The binder covers a patch on a bacterial DUF3797 domain-containing protein where a helix near the N-terminus presents a largely hydrophobic face, bordered by more polar loops and a few strand residues.

Target sequence: MNAMDFLRISPLINDCPNCSNQFVGNGEGTLEVDENIVKRTCKCGFNFEYDVNNGVSKKKIKQVIDEALNNL

Starting nanobody (VHH): DVQLVESGGGLVQAGGSLRLSCAASGFTFSDYYMYWGRQAPGKGREWVSGIGPDGSNIAYAKSVKGRFTISRDNAKNTLYLQMNNLKPEDTALYYCARADEEDPDRPYWGQGTQVTVSS

This is the structural model for those sequences.
């Protein structure tokens, strides 16, 4: 994963956007990062996946977050 | 002023180990997620690992998972990267980082510490 792409995304998803849970691991949720994909899940049902090939801007990241919130 | 100063790099043979340190100042270290990145010659800067403010929420790039261990000591304002079973492909300049909430396009980086792994 490009470091700048990740550092633009992580502040928006470190706390769960739905329930504010700040934790991953131990059943609280997951964080998975590969070459192009960031996946963040929470025990509350929030499920975020972002493909950096779509471009990495605050507006686009928030749009994907809003879509994930609407799917709850 | 936010300052991040990396140290502990060097030349090591494949299969060897190094421990990197990042001394932080100019901010409340215990309030922030911290990250390690690296840049090999001719490549973009790669994310390596991250750790939450209290030392939880640890994540690794697939290429280093099981070999590298991130940790922090909030009493010493220091971030660490223990690197075991080093490979030639780990050769890079290693940086610690903190995100900037006011300008996400300009995170804070240190100057980096060089790690060179010979076969």
């Amino acid at each position: 994963m490009n470091a700048m792409d990740f550092l633009r995304i992580s502040p928006l998803i470190n706390d769960c956007p739905n329930c504010s849970n700040q934790f991953v691991g131990n059943g609280e949720g997951t964080l998975e990062v590969d070459e192009n994909i960031v996946k963040r899940t929470c025990k509350c049902g929030f499920n975020f996946e972002y493909d950096v090939n779509n471009g990495v801007s605050k507006k686009k990241i928030k749009q994907v977050i809003d879509e994930a919130l609407n799917n709850l | 002023d936010v300052q991040l100063v990396e140290s502990g790099g060097g030349l090591v043979q494949a299969g060897g180990s190094l421990r990197l340190s990042c001394a932080a100042s100019g901010f409340t270290f215990s309030d922030y997620y911290m990250y390690w990145g690296r840049q090999a010659p001719g490549k973009g800067r790669e994310w390596v690992s991250g750790i939450g403010p209290d030392g939880s929420n640890i994540a690794y790039a697939k290429s280093v998972k099981g070999r590298f261990t991130i940790s922090r000591d909030n009493a010493k304002n220091t971030l660490y990267l223990q690197m075991n079973n080093l490979k030639p492909e780990d050769t890079a300049l290693y940086y610690c980082a903190r995100a900037d909430e006011e300008d996400p396009d300009r995170p804070y980086w240190g100057q980096g510490t060089q790690v060179t792994v010979s076969s």

All structures and outcomes here come from a prediction model, and real binding may differ. Numbering is sequential along each chain, and substitutions always refer to the binder. Each round modifies the parent, the best design so far.

At the start, binder Tyr35, Trp47, Pro107 and Trp109 lie against the helix, and binder Asp105 pairs with target Arg8. Binder Tyr33 and Asn57 meet the loops.

## Round 1: positions 56 and 104

With p.Ser56Arg/p.Pro104Ala, predicted binding is essentially unchanged. Binder Arg56 rests on target Phe23 and binder Ala104 on target Arg8, both only grazed before, but binder Trp109 leaves target Met4. The parent stays.

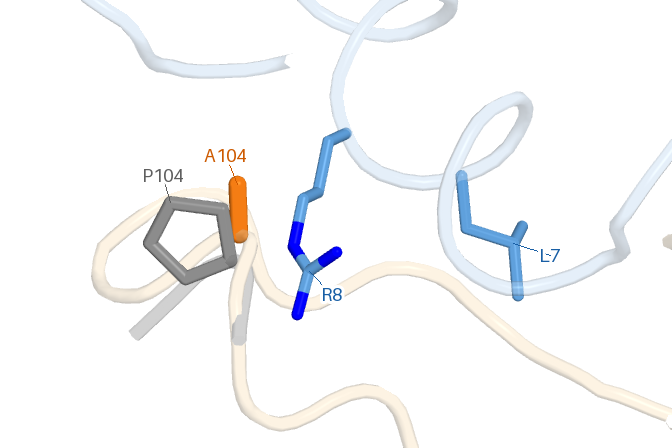
The p.Pro104Ala site beside target Leu7 and Arg8, with the old side chain gray, the new one orange and target residues blue. Each close-up shows one of several predicted models, with close polar atoms joined by dashes; the text follows the consensus of the predictions, so the two can differ.

## Round 2: positions 35 and 107

The pair p.Tyr35Asp/p.Pro107Asp is expected to hurt greatly. In the parent, Tyr35 covers target Phe6 and Leu7 and hydrogen-bonds to Ser10 and Asn14, while binder Pro107 covers target Met4 and Leu7. The variant cannot be placed reliably, plausibly because carboxylates are costly to bury against hydrocarbon.

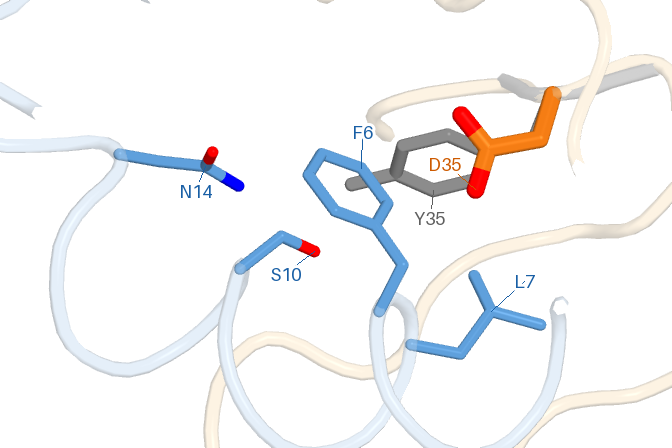
The p.Tyr35Asp substitution laid onto the parent's pose, near target Phe6, Leu7, Ser10 and Asn14.

## Round 3: positions 97 and 104

After p.Ala97Asp/p.Pro104Val, computed binding goes down sharply. Binder Ala97 sits at the edge of target Leu7, and binder Pro104 skims target Met4 and Arg8. No dependable pose emerges for their replacements, and charge beside the leucine is a possible cause.

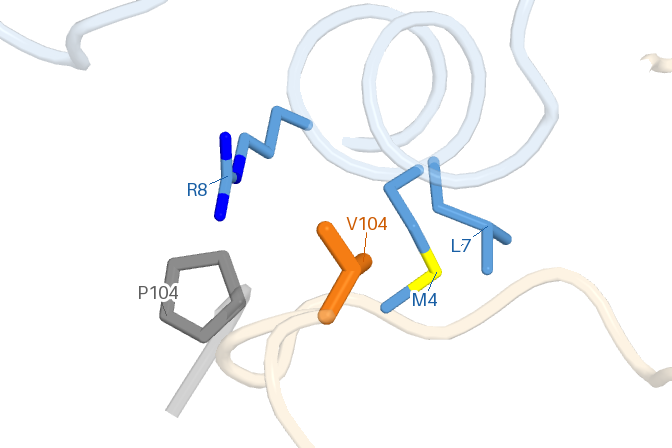
Target Met4, Leu7 and Arg8 around p.Pro104Val.

## Round 4: positions 54 and 99

For p.Asp54Ser/p.Ala99Val, predicted affinity holds level. Binder Val99 reaches target Leu7 and Pro11 more fully than alanine, while binder Ser54 has no lasting contact. Binder Trp109 loses target Met4, which may offset the added packing.

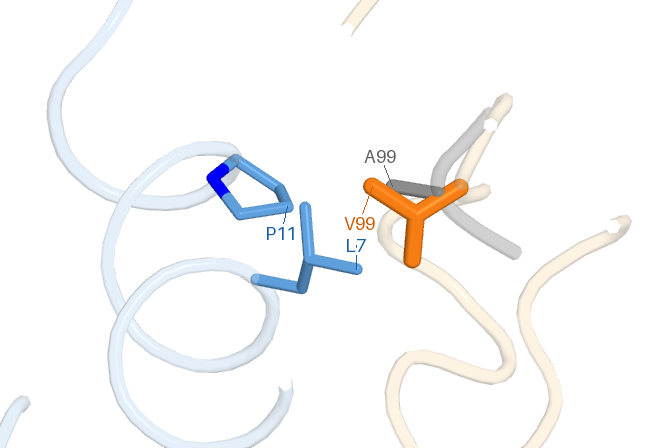
The p.Ala99Val site with target Leu7 and Pro11.

## Round 5: positions 33 and 35

With p.Tyr33Glu/p.Tyr35Gln, predicted binding is weaker. Both new side chains hydrogen-bond to target Ser10, and the glutamine still meets target Phe6 and Leu7. However, the tyrosines' links to target Asn14 and the Gln22 backbone vanish, suggesting that the shorter residues span helix and loops less well.

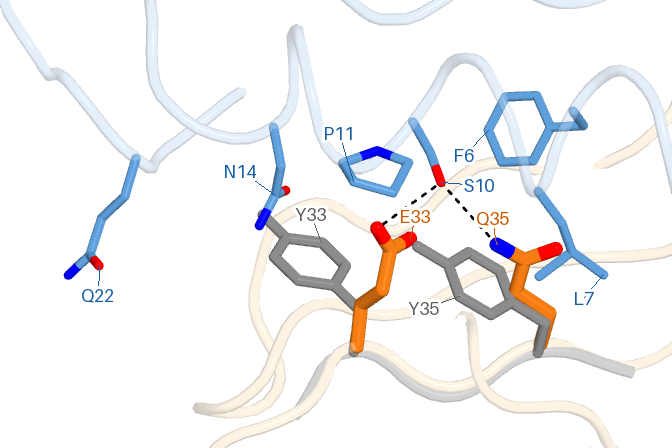
The p.Tyr33Glu/p.Tyr35Gln pair among target Phe6, Leu7, Ser10, Asn14 and Gln22.

## Round 6: positions 56 and 57

The p.Ser56Phe/p.Asn57Asp variant is inferior by the score. Binder Phe56 settles against target Phe23. Binder Asp57 keeps the asparagine's hydrogen bond to the target backbone at Val24 but loses that at Gln22, perhaps because a carboxylate lacks the amide's donor hydrogens.

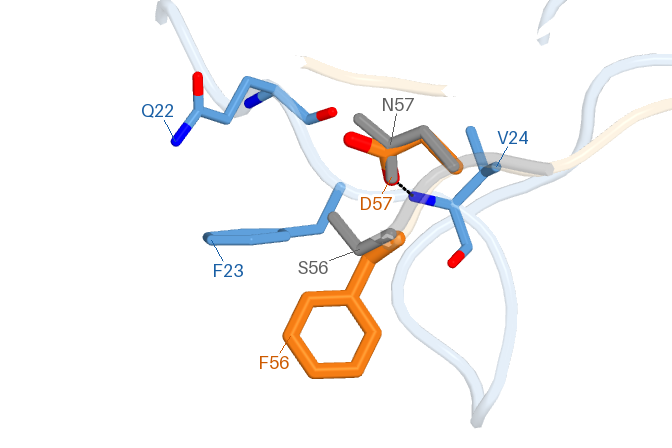
Target Gln22, Phe23 and Val24 beside p.Ser56Phe/p.Asn57Asp.

## Round 7: positions 35 and 99

On introducing p.Tyr35Arg/p.Ala99Glu, predicted affinity decreases steeply. The complex is too uncertain to assign new contacts. Both original side chains lie by target Leu7, so the likely difficulty is again charge on the helix's hydrophobic face.

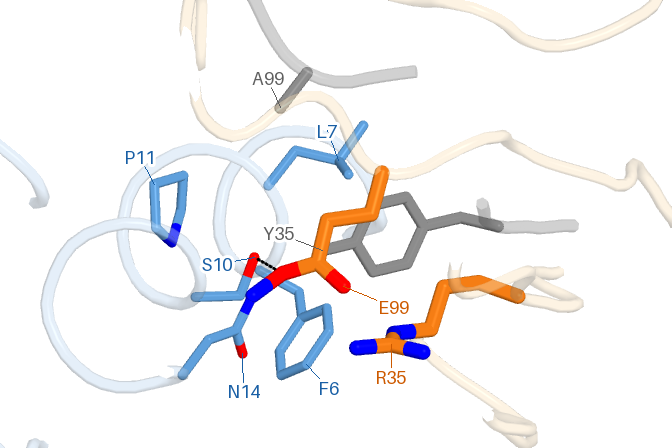
The p.Tyr35Arg/p.Ala99Glu sites with target Phe6, Leu7, Ser10, Pro11 and Asn14.

## Round 8: positions 33 and 57

The combination p.Tyr33Gln/p.Asn57Phe leaves computed binding about where it was. Binder Gln33 hydrogen-bonds to target Ser10 and still touches Asn14. Binder Phe57 exchanges hydrogen bonds to the target backbone for packing against Ile13, Asn14, Val24, Leu31 and Arg40, apparently an even trade overall. The starting design remains the parent.

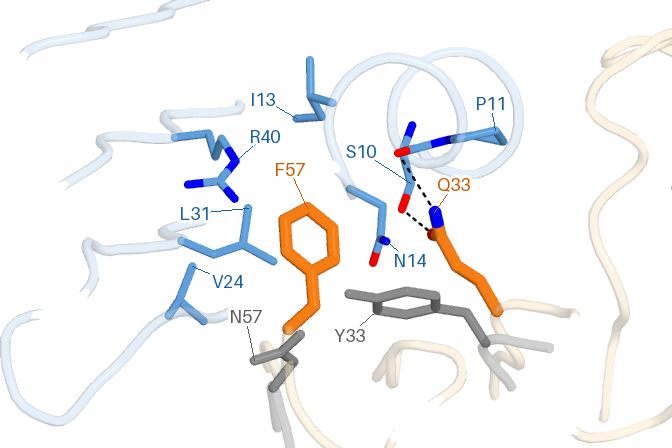
The p.Tyr33Gln/p.Asn57Phe pair amid target Ser10, Ile13, Asn14, Val24, Leu31 and Arg40.

## Round 9: positions 35 and 53

With p.Tyr35Thr/p.Pro53Arg, predicted binding is stronger. Where proline had no regular partner, binder Arg53 forms a salt bridge with target Asp15 and hydrogen-bonds to Gln22. The small Thr35 surrenders the tyrosine's hydrogen bonds and most of its packing, but binder Tyr33 now reaches target Phe6, and binder Asn57 bonds to the backbone of target Asn14.

The salt bridge is an attractive explanation, although neither substitution is tested alone. Both pass into the new parent.

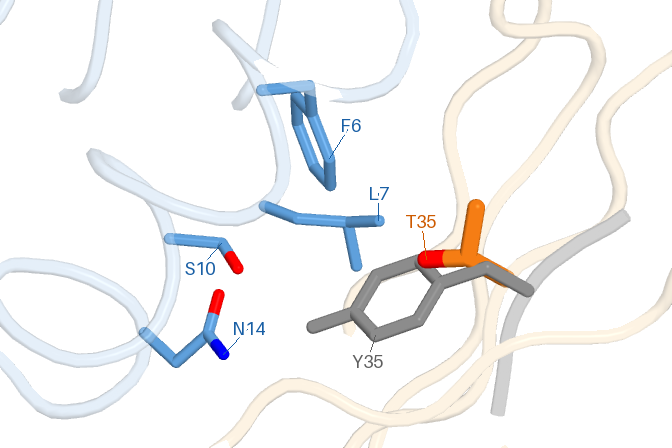
Target Phe6, Leu7, Ser10 and Asn14 around p.Tyr35Thr.

## Round 10: positions 53 and 56

Making p.Arg53His/p.Ser56Met is expected to hurt. Methionine lies on target Phe23, as serine does in this parent. Histidine keeps the hydrogen bond to target Gln22 but, being shorter and mostly neutral, loses the bridge to Asp15, which probably explains the decline.

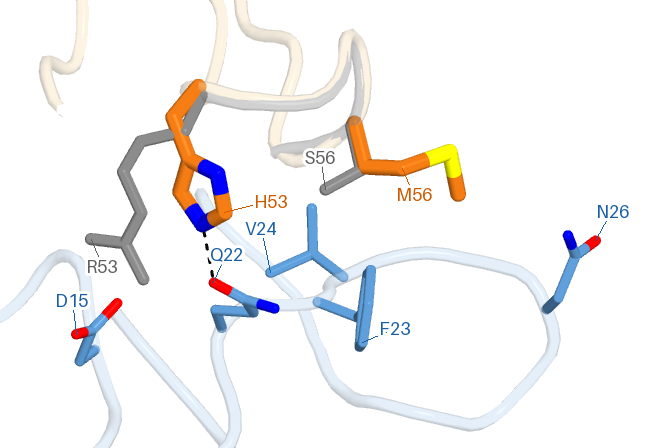
The p.Arg53His/p.Ser56Met pair near target Asp15, Gln22 and Phe23.

## Round 11: positions 33 and 57

With p.Tyr33Ser/p.Asn57Met, computed binding goes down. Binder Ser33 hydrogen-bonds to target Ser10 but gives up the ring's packing on Phe6 and Asn14. Binder Met57 spreads across target Ile13, Asn14, Val24, Leu31 and Arg40 without the backbone bond to Asn14. Broader contact seems not to repay these losses.

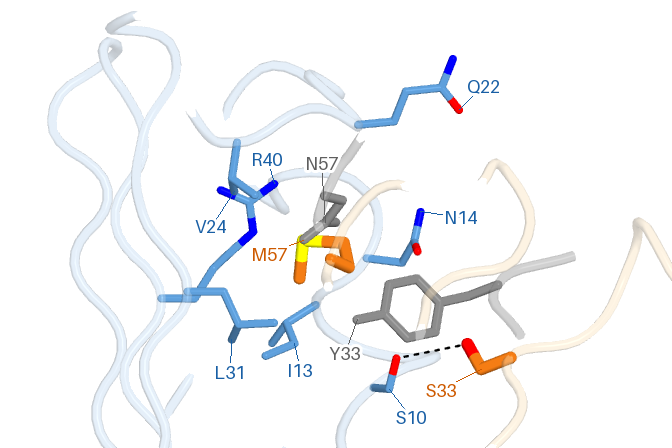
Target Ser10, Ile13, Asn14, Val24, Leu31 and Arg40 surrounding p.Tyr33Ser/p.Asn57Met.

## Round 12: positions 33 and 35

For p.Tyr33Trp/p.Thr35Phe, predicted affinity decreases. Binder Phe35 covers target Phe6, Leu7 and Ser10, while binder Trp33 leaves target Phe6 for Val24 and Leu31. Binder Asn57 loses its bond to target Asn14, so the added bulk may disturb its neighbours.

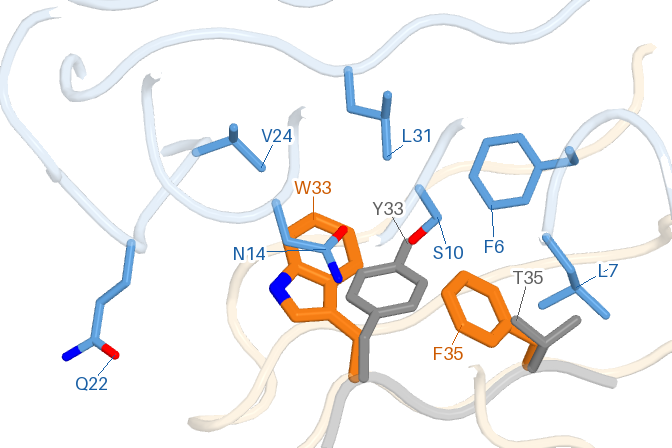
The p.Tyr33Trp/p.Thr35Phe pair with target Phe6, Leu7, Ser10, Asn14, Val24 and Leu31.

## Round 13: positions 33 and 107

The p.Tyr33Asn/p.Pro107Trp variant is far inferior by the score. It yields no trustworthy arrangement, so any reason is tentative. Asparagine removes the ring lying on target Phe6 and Asn14, and tryptophan may be too large for the proline's place against target Met4 and Leu7.

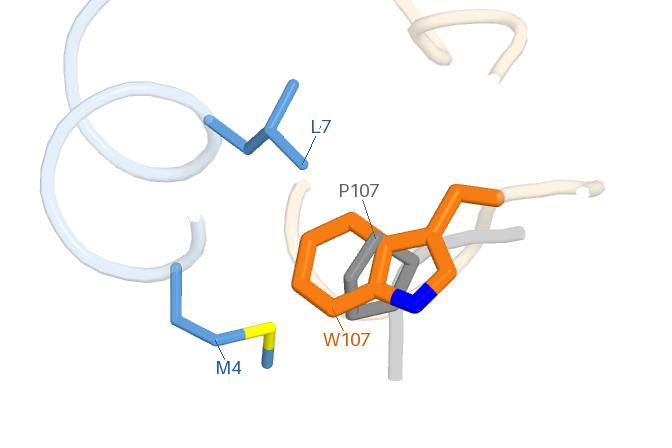
The p.Pro107Trp site beside target Met4 and Leu7.

## Round 14: positions 53 and 58

After p.Arg53Pro/p.Ile58Pro, predicted binding is much weaker. Restoring binder Pro53 removes the salt bridge to target Asp15 and the hydrogen bond to Gln22. Binder Ile58 only brushes target Val24, but proline there could distort the backbone, and the adjacent binder Asn57 does lose its bond to target Asn14.

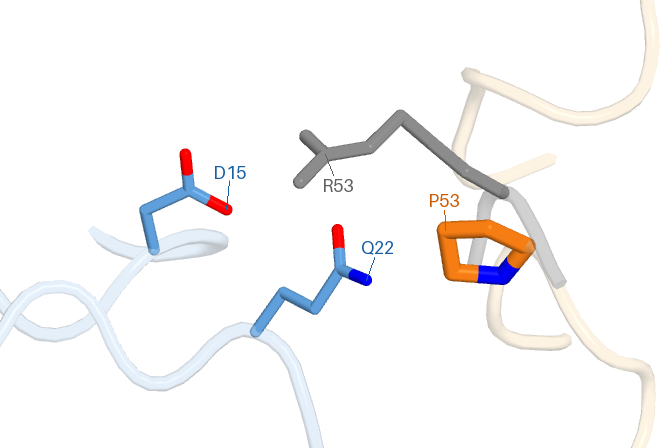
Target Asp15 and Gln22 next to p.Arg53Pro.

## Round 15: positions 56 and 101

With p.Ser56Asn/p.Glu101Pro, predicted affinity increases. Binder Asn56 stays on target Phe23 and adds a hydrogen bond to the Val24 backbone. Binder Pro101 meets target Pro11 as glutamate did, but carries no charge and may stiffen CDR3. Binder Thr35 also closes onto target Leu7. The two substitutions cannot be credited separately, and both join the parent.

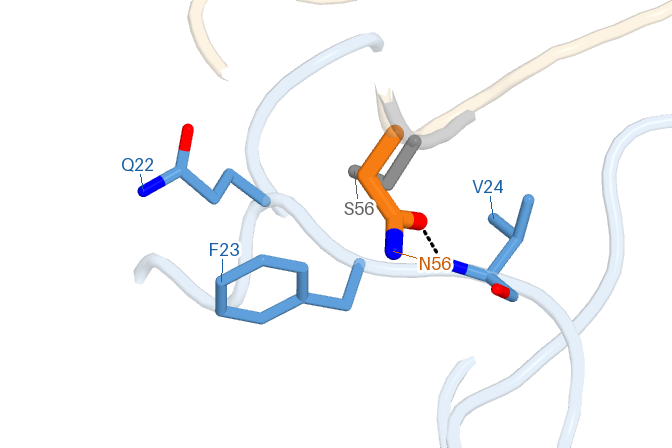
The p.Ser56Asn site with target Gln22, Phe23 and Val24.

## Round 16: positions 53 and 54

The pair p.Arg53Lys/p.Asp54Asn is expected to make little difference. Lysine preserves the salt bridge to target Asp15, while both positions lose their hydrogen bonds to target Gln22. The charge pair thus appears to matter more than those bonds. The parent is retained.

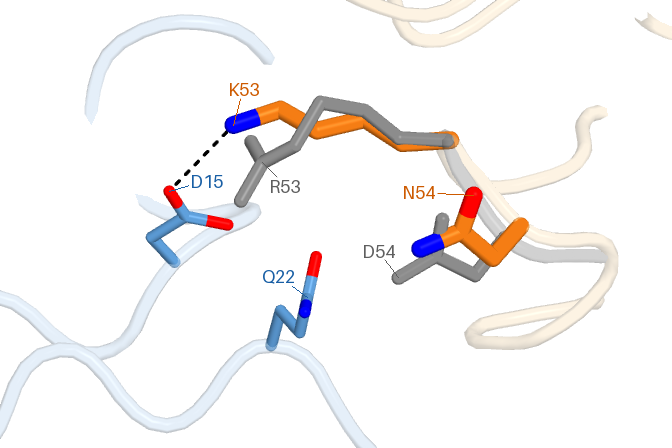
The p.Arg53Lys/p.Asp54Asn pair beside target Asp15 and Gln22.

## Round 17: positions 33 and 104

Following p.Tyr33Phe/p.Pro104Arg, computed binding goes down. Binder Arg104 reaches further than proline, hydrogen-bonding to the target backbone at Arg8 and Val56. Yet binder Phe33 loses target Phe6, and binder Ala97 and Ala99 part from target Leu7 and Pro11, respectively. Looser packing along the helix may outweigh the new bonds.

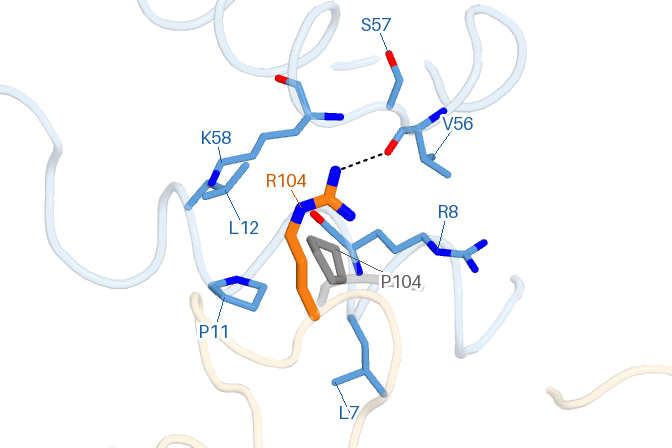
Target Arg8, Leu12, Val56 and Lys58 around p.Pro104Arg.

## Round 18: positions 33 and 106

With p.Tyr33Trp/p.Arg106Lys, predicted binding is weaker. Neither residue at binder position 106 engages the target consistently, which points tentatively to the tryptophan. As in round 12, it trades target Phe6 for Leu31, and binder Asn57 loses its bond to target Asn14, here turning to Gln22 and Val24.

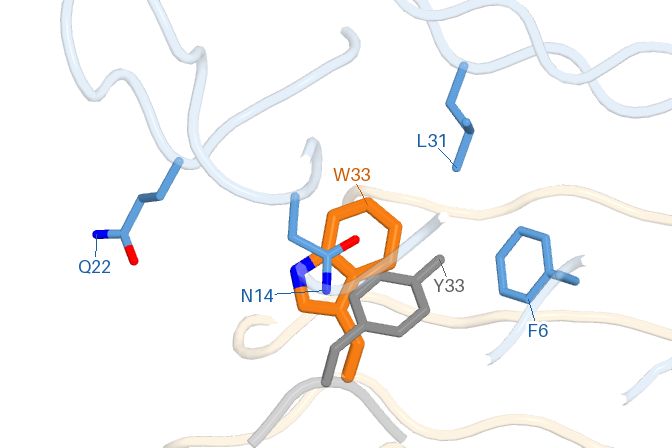
The p.Tyr33Trp site among target Phe6, Asn14, Gln22 and Leu31.

## Round 19: positions 56 and 99

Introducing p.Asn56Tyr/p.Ala99Met is expected to hurt severely. Binder Tyr56 abandons target Phe23 and the Val24 backbone, while binder Met99 keeps target Leu7 but loses Pro11. Packing by binder Tyr33, Asn57 and Ala97 also diminishes, suggesting that the larger side chains unsettle the wider fit.

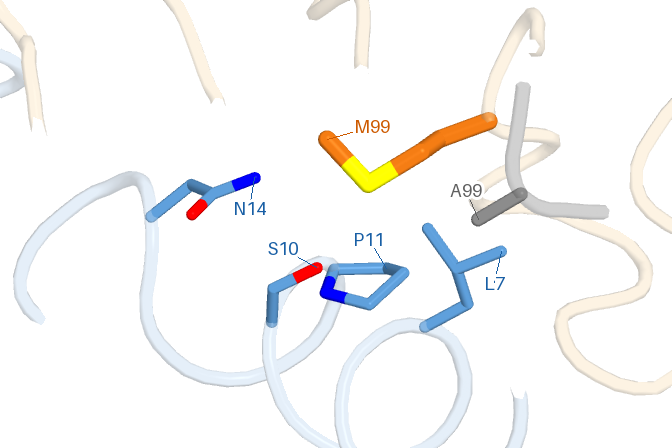
Target Leu7, Ser10, Pro11 and Asn14 near p.Ala99Met.

## What the predictions favor

The best design comes from round 15 and carries p.Tyr35Thr/p.Pro53Arg/p.Ser56Asn/p.Glu101Pro. Its predicted binding is much stronger than that of the starting nanobody, with moderate confidence in the modelled interface.

Final sequence: DVQLVESGGGLVQAGGSLRLSCAASGFTFSDYYMTWGRQAPGKGREWVSGIGRDGNNIAYAKSVKGRFTISRDNAKNTLYLQMNNLKPEDTALYYCARADPEDPDRPYWGQGTQVTVSS

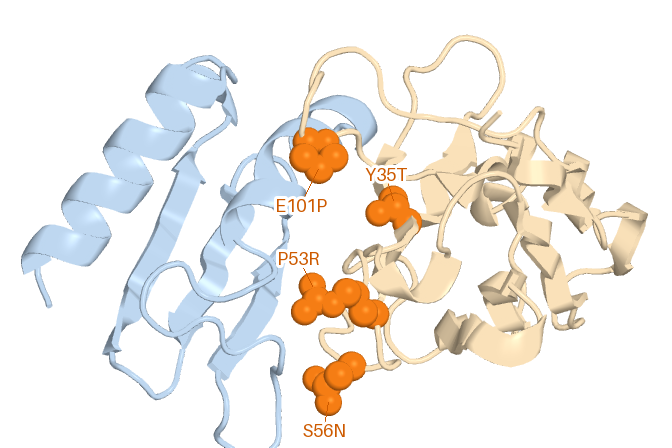
The whole final complex, with the target pale blue, the binder pale orange and side chains that differ from the start as orange spheres.

The predictions favor an uncharged, closely fitting cover for the target helix at Ala3, Met4, Phe6, Leu7 and Pro11. Binder Trp47 and Trp109, never varied here, supply aromatic surface, and the compact Thr35, Ala97, Ala99, Pro101 and Pro107 complete it. Alongside Thr35, binder position 33 does best as tyrosine, spanning target Phe6 and Asn14.

Around that core, they favor complementary polar groups: arginine or lysine at binder position 53 for target Asp15, and asparagines at binder positions 56 and 57 for the target backbone at Val24 and Asn14. Binder Asp105, also unvaried, supplies the countercharge to target Arg8.

Because the substitutions come in pairs, the cautions are inferences. In the binder, the predictions argue against charge at positions 35, 97 and 107, proline at 58, and bulky replacements such as tryptophan at 33 that gain new contacts at the expense of the existing fit.